The target is a parallel beta-helix repeat-containing protein from Gammaproteobacteria.

Target sequence: MIGIGNPQANIHLCLQHRPPVEPYPTLQSVHYLQAGELTELVSQCSNNWRKVFNCYAKLLFELDALGFARWQDYRDDHLLQLGCQHSVLFAPAPLVFNPDPDCVYIIAGKTYAATLALPELEWLSPSFAINHTYKIIVSPYFDYRQLTNEKTLQLAGLIRQLC

Starting binder sequence: MLKEILAKLITKLAILIKRFEESGSDVNVEALKKVLEKAKNGEKFTEEADEALDVLMEEEGEEDGDLTEAVIDLMEEILQMYEEEEEAAAQ

Folding the sequences together gives this model.
């Protein structure tokens, strides 16, 4: 597994591409972010990565605010950092034939999902598909146009069903 | 209908910009004003909305949170309608 956050997480957001800034292109494992690292990372990347992390923070905050007053505080002080129970995983995707039964896997985007040999999916809408056996959700890509606030609530509901 | 949603956005966004200006906040209202001007002119604001949404997301949950959330929701809905139009035209 290659990514950011907790390697023993129970929620994995699966993305096809990595941030094009070192050390992410050369990562060989899953590593926690350090304090302030997220801010530095998004300052060096296109606005697309800022949107990914904002959307993910809003989703996770909806699932469990962990005593944070606002999702922006959750993002800055907890997202993908030591003590978190979530991750972002980059390609190659880890789940094709041996998903962890204690984990939920969110595949961000139909295009990425179509490149994977996923088990049979139940399409709930044009935006969301699910496999209950392997705890896989196919969702819109994590940007403001596709993963709206309303769809973030829908995604949170699907994750709760699988947990 | 898109026209009705745009009218709601124009009204609420103009109020929100005025409140930020009157409060003396550091909010980047120029990004919001770009969206407002394009919406009034009937122009698409896809790129302008990306910057505006980043600004609004940082203000979500503050004192005027209901208005900010309403503006975010309207803007996201319009952007989805633009994307649906582009997909239909590409068929």

All structures and outcomes described here are computed predictions, and none is an experimental measurement.

## Design 1

E76→Q and Q80→S are made in helix 4 of the starting binder, which is the first parent (the best design so far). Both original residues rest against target T148, and E76 also hydrogen-bonds to the backbone of target N149.

The pair is predicted to be helpful and is carried forward. Q76 keeps the glutamate's contacts and adds a hydrogen bond to the backbone of target Y144, while S80 has no lasting contact. An amide can donate as well as accept hydrogen bonds, which may suit this exposed backbone, although the contributions of the two substitutions cannot be separated.

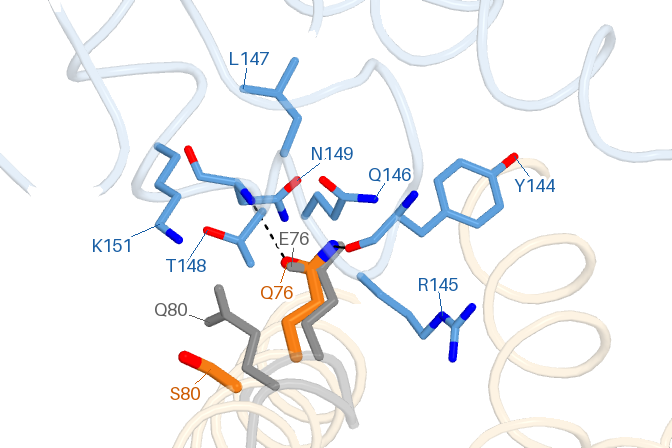
E76→Q and Q80→S beside target residues Y144 to N149 and K151, with old side chains in gray, new ones in orange and target residues in blue. Here and below, any dashes link polar atoms that lie close in one sampled model; the discussion ignores those that don't recur across predictions.

## Design 2

A49→G in binder helix 3 is combined with E83→T in helix 4. Neither original residue makes sustained contact with the target.

Together they are predicted to be helpful, making this the new parent. T83 hydrogen-bonds to target R145, binder T46 loses its packing against that arginine, and G49 stays out of the interface. The threonine hydroxyl offers a plausible explanation, but an indirect effect of the glycine is also possible.

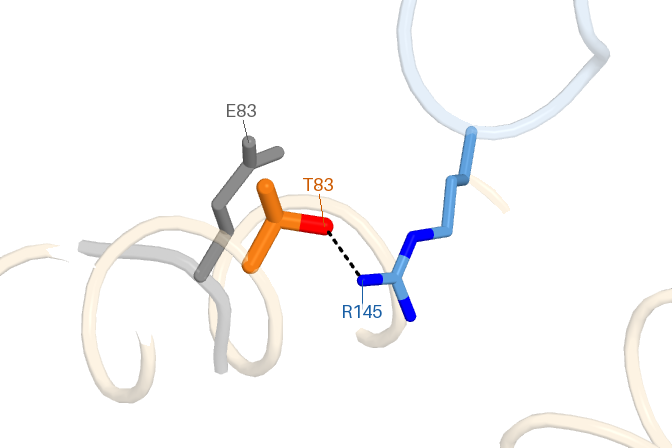
E83→T with target R145.

## Design 3

The binder receives K44→D and L53→M. K44 lies in a loop with no regular target contact, whereas L53, in helix 3, leans against target Y144.

This combination is predicted to be very harmful, so the parent stays. M53 still meets the tyrosine, but the binder shifts position. Binder D54 loses its hydrogen bond and packing with target Y144, and binder E60 loses its hydrogen bond to target N149. Binder D50 gains a salt bridge to target R145, which apparently does not compensate.

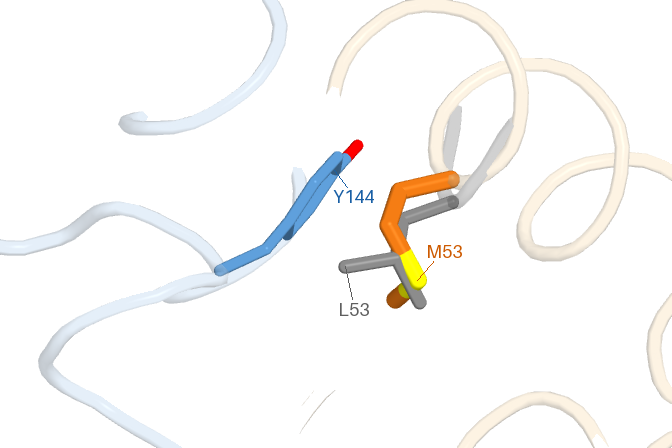
L53→M with target Y144.

## Design 4

L53→M and L79→M replace the binder leucines that lie against target Y144 and R145, respectively.

The double methionine is predicted to be harmful and is dropped. Both new residues keep their partners, and target R145 even gains packing from binder T46 and a salt bridge from binder D50. The contacts do not explain the decline. One possibility is that methionine, being more flexible than leucine, is costlier to hold in place at one of these sites.

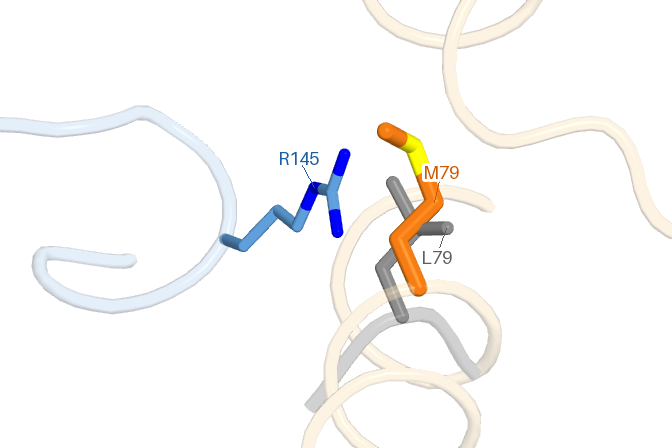
L79→M with target R145.

## Design 5

D50→Y removes a helix 3 carboxylate that forms a salt bridge with target K51. It is paired with E62→N, at a binder loop residue that lies along target R70 and forms a salt bridge with it.

The result is predicted to be strongly harmful, and neither substitution is kept. Y50 touches target K51, Y144 and R145 and hydrogen-bonds to R145, which binder T83 now also rests against. N62 hydrogen-bonds to target R70. Both salt bridges are gone, however, suggesting that added neutral contact is a poor exchange for charge pairing on this basic surface.

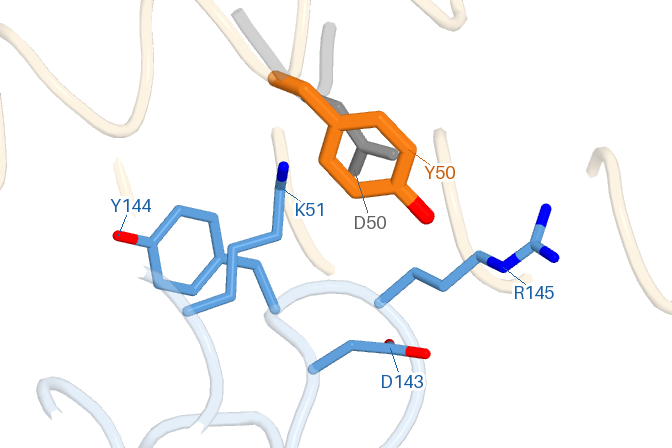
D50→Y with target K51, D143, Y144 and R145.

## Design 6

V29→L changes a residue in binder helix 2 that has no stable target contact. L53→M accompanies it, replacing the leucine against target Y144.

These substitutions are predicted to be very harmful and are discarded. L29 remains out of contact and M53 stays on the tyrosine, but the binder moves and its D54 no longer packs against that ring. New contacts appear between binder D50 and target R145, and between binder E86 and target Y141. As in design 3, the altered placement may underlie the large loss.

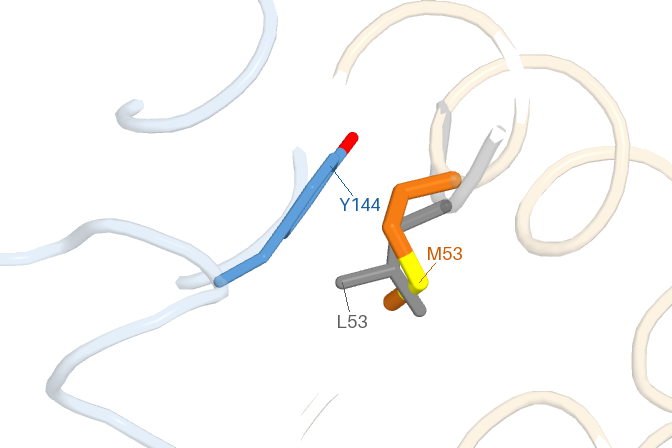
L53→M with target Y144.

## Design 7

D50→E lengthens the binder acid paired with target K51, and L79→F puts an aromatic ring in place of the leucine against target R145.

The pair is predicted to be harmful, leaving the parent unchanged. E50 keeps the salt bridge and F79 still meets the arginine, but binder D54 loses both its hydrogen bond and its packing with target Y144. Either larger side chain could be disturbing the fit around that tyrosine.

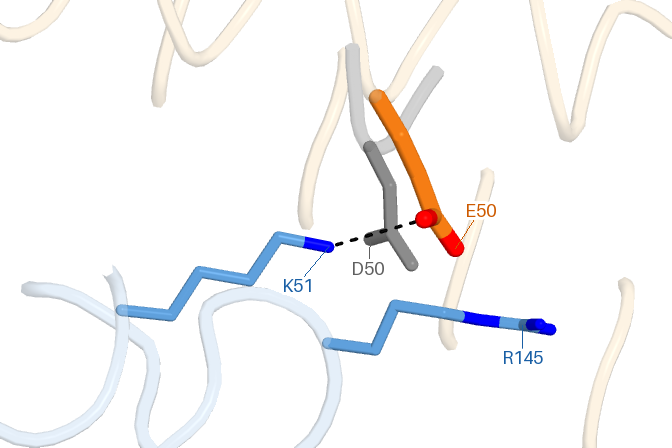
D50→E with target K51 and R145.

## Design 8

L53→Q and L79→Q introduce polar amides where binder leucines touch target Y144 and R145.

This exchange is predicted to be harmful and is not retained. The glutamines reach the same partners, yet binder M57 loses contact with target K58, binder E60 loses its hydrogen bond to target N149, and binder Q76 loses its bond to the backbone of target Y144. Nonpolar side chains probably sit better against the tyrosine ring, the arginine's aliphatic stem, or both.

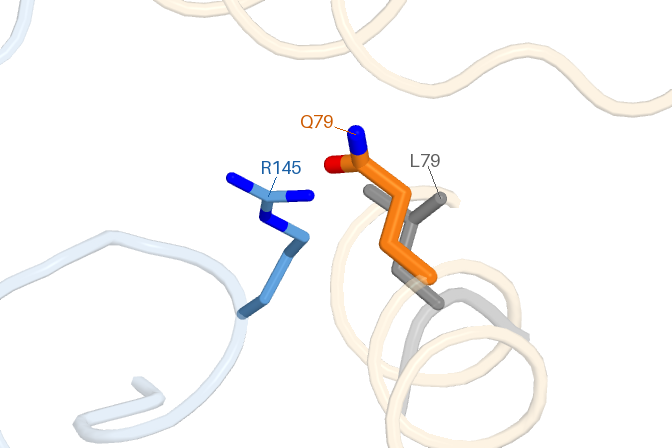
L79→Q with target R145.

## Design 9

L53→M, at the contact with target Y144, is now combined with E87→A, at a position in binder helix 4 with no persistent target contact.

The design is set aside because the change is predicted to be harmful. A87 makes no lasting contact either, and M53 preserves the tyrosine contact while neighboring binder D54 loses its packing there. Methionine may fit this site less neatly than leucine, though the lost charge at position 87 could also matter.

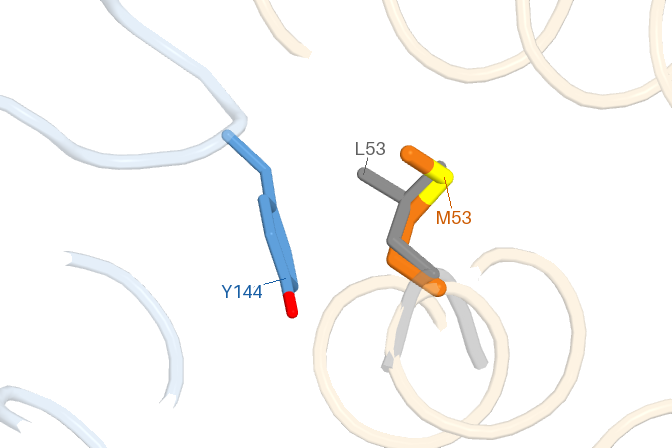
L53→M with target Y144.

## Design 10

E58→D shortens a helix 3 residue that forms a salt bridge with target R75 and a backbone hydrogen bond with target R70. Q76→F replaces the binder amide that touches target T148 and bonds to the backbone of target Y144 and N149.

The combination is predicted to be severely harmful and is rejected. No reliable binding arrangement emerges, so new contacts cannot be assigned. Phenylalanine cannot make the amide's hydrogen bonds and aspartate may fall short of target R75, so either could be responsible.

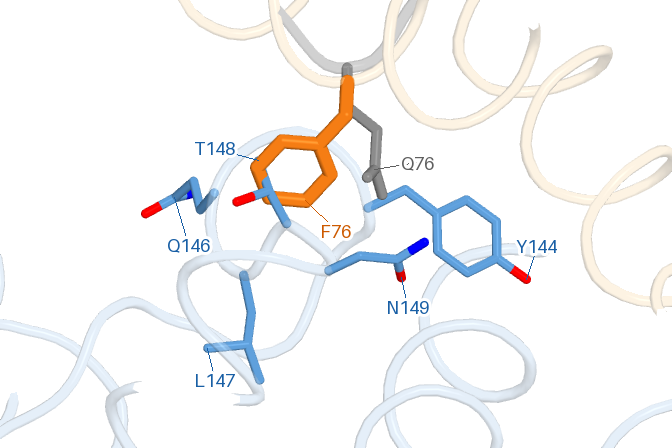
Q76→F laid onto the parent's pose, with target Y144, Q146, L147, T148 and N149.

## Design 11

E62→G removes the binder loop side chain that rests on target R70 and forms a salt bridge with it. L79→M replaces the leucine against target R145.

The pair is predicted to be helpful, and this design becomes the parent. M79 keeps the arginine contact. G62 only grazes target R70, but binder E60 gains a backbone hydrogen bond to that residue, perhaps because glycine lets the loop settle differently. The salt bridge at position 62 thus appears dispensable here, which points toward position 50 in design 5, and methionine at 79 looks less suspect in design 4.

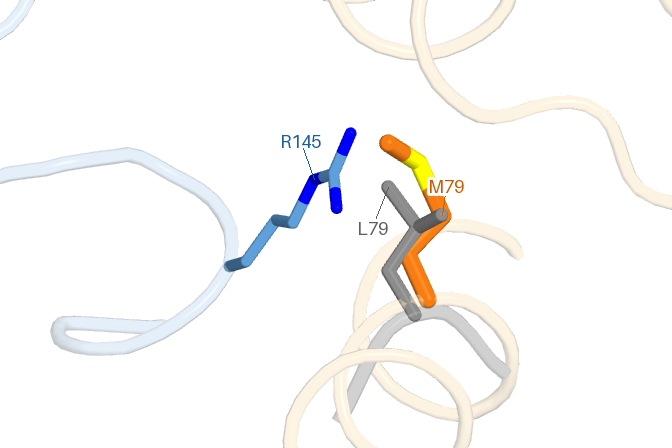
L79→M with target R145.

## Design 12

T11→E alters a residue in binder helix 1 that has no regular target contact, while L53→M changes the contact with target Y144.

On the new parent, this is predicted to be harmful, and both are dropped. E11 stays out of the interface and M53 remains against the tyrosine. A salt bridge that the parent makes between binder E86 and target R145 disappears, which may contribute, although neither substitution has an obvious link to it.

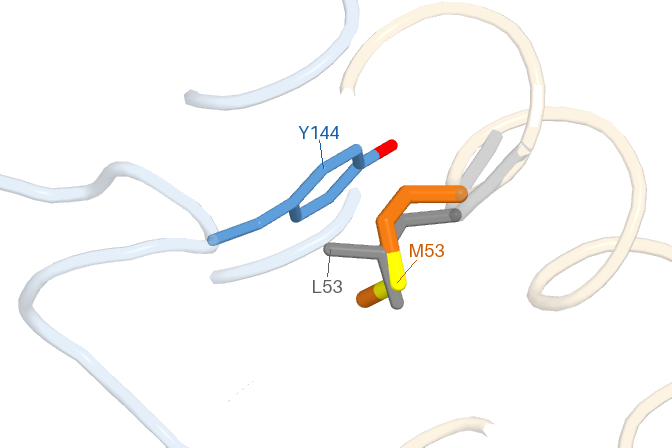
L53→M with target Y144.

## Design 13

L53→M is paired with L74→V in binder helix 4. L53 touches target Y144, whereas L74 has no sustained target contact.

The outcome is predicted to be very harmful, and the parent stands. M53 still contacts the tyrosine and V74 remains off the interface, but binder E60 loses its hydrogen bond to target N149. Valine is smaller than leucine and less suited to helices, so weaker internal packing might add to any cost of M53.

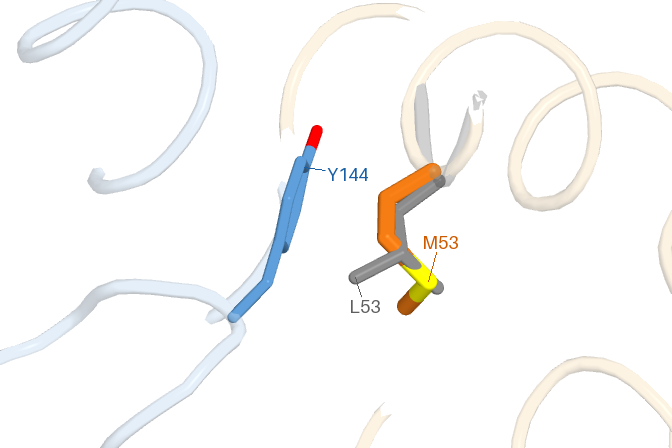
L53→M with target Y144.

## Design 14

T46→N replaces a helix 3 residue that only brushes target R145, and L53→M replaces the binder leucine against target Y144.

Together these are predicted to be harmful and are not carried forward. N46 lies against target R145 and makes both backbone and side-chain hydrogen bonds with it, while M53 keeps the tyrosine contact. Binder E86 loses its salt bridge to the same arginine. The asparagine may compete for R145, or any benefit it brings may be masked by M53.

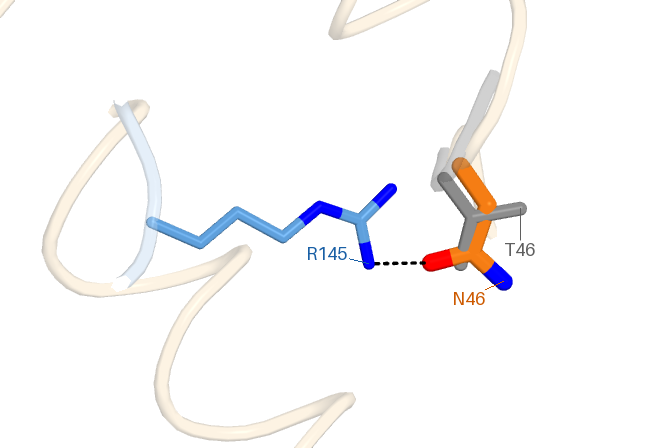
T46→N with target R145.

## Design 15

M79→A and S80→N change adjacent residues in binder helix 4. M79 rests against target R145, which S80 touches only lightly.

The pair is predicted to be harmful, so the parent is retained. A79 still contacts the arginine, and N80 makes only glancing contact with target R145, T148 and K151. Alanine probably covers less of the arginine, and asparagine, which is less at home in a helix, seems to offer little in return.

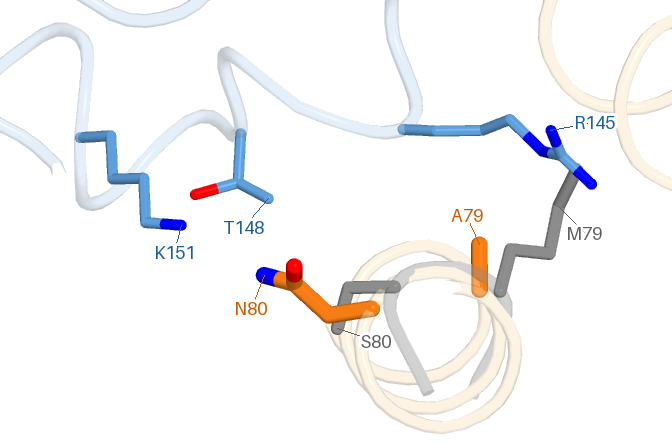
S80→N and M79→A with target R145, T148 and K151.

## Final sequence and target preferences

The best overall is design 11, which carries A49→G, E62→G, E76→Q, L79→M, Q80→S and E83→T. It is predicted to be far better than the starting binder, and its interface is modelled with confidence.

Final binder sequence: MLKEILAKLITKLAILIKRFEESGSDVNVEALKKVLEKAKNGEKFTEEGDEALDVLMEEEGGEDGDLTEAVIDLMQEIMSMYTEEEEAAAQ

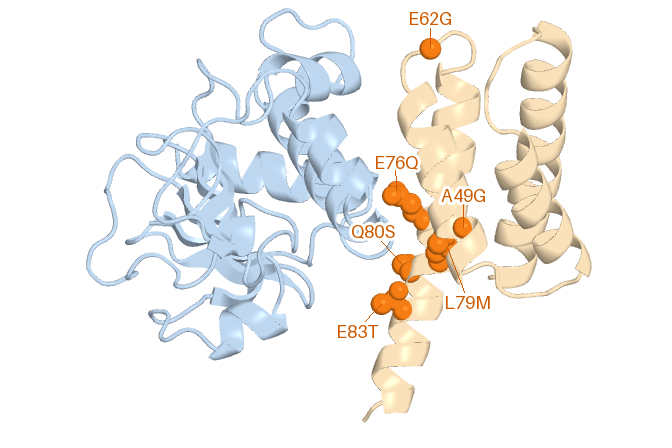
The final complex, with the target in pale blue, the binder in pale orange and side chains that differ from the start as orange spheres.

The predictions favor well-placed acids facing this target's basic residues. Binder D50 pairs with target K51, binder D54 with target R50, binder E58 with target R75, binder E60 with target K58, and binder E86 with target R145. Binder E60 also hydrogen-bonds to target R70, Q72, W71 and N149. An acid is not needed at binder position 62, where glycine is accepted.

Nonpolar side chains of moderate size are favored between these charges: binder L53 against target Y144, binder M57 against target K58, W71 and Y144, and methionine or leucine at binder position 79 against target R145. Target Y144 also takes a side-chain hydrogen bond from binder D54. Glutamine suits binder position 76, where it bonds to the backbone of target Y144 and N149. Positions 54, 57, 60 and 86 are never varied, so their importance is inferred from contacts.

Because substitutions always come in pairs, individual costs remain uncertain. Still, the predictions favor keeping L53, since every design that replaces it fares worse. They also weigh against aromatic residues at binder positions 50, 76 and 79, glutamine or alanine at 79, and changing the length of the acids at 50 and 58. Extra contacts with target R145 are no guarantee of improvement, particularly when they come with a loss of binder D54's hold on target Y144 or of binder E60's bond to target N149.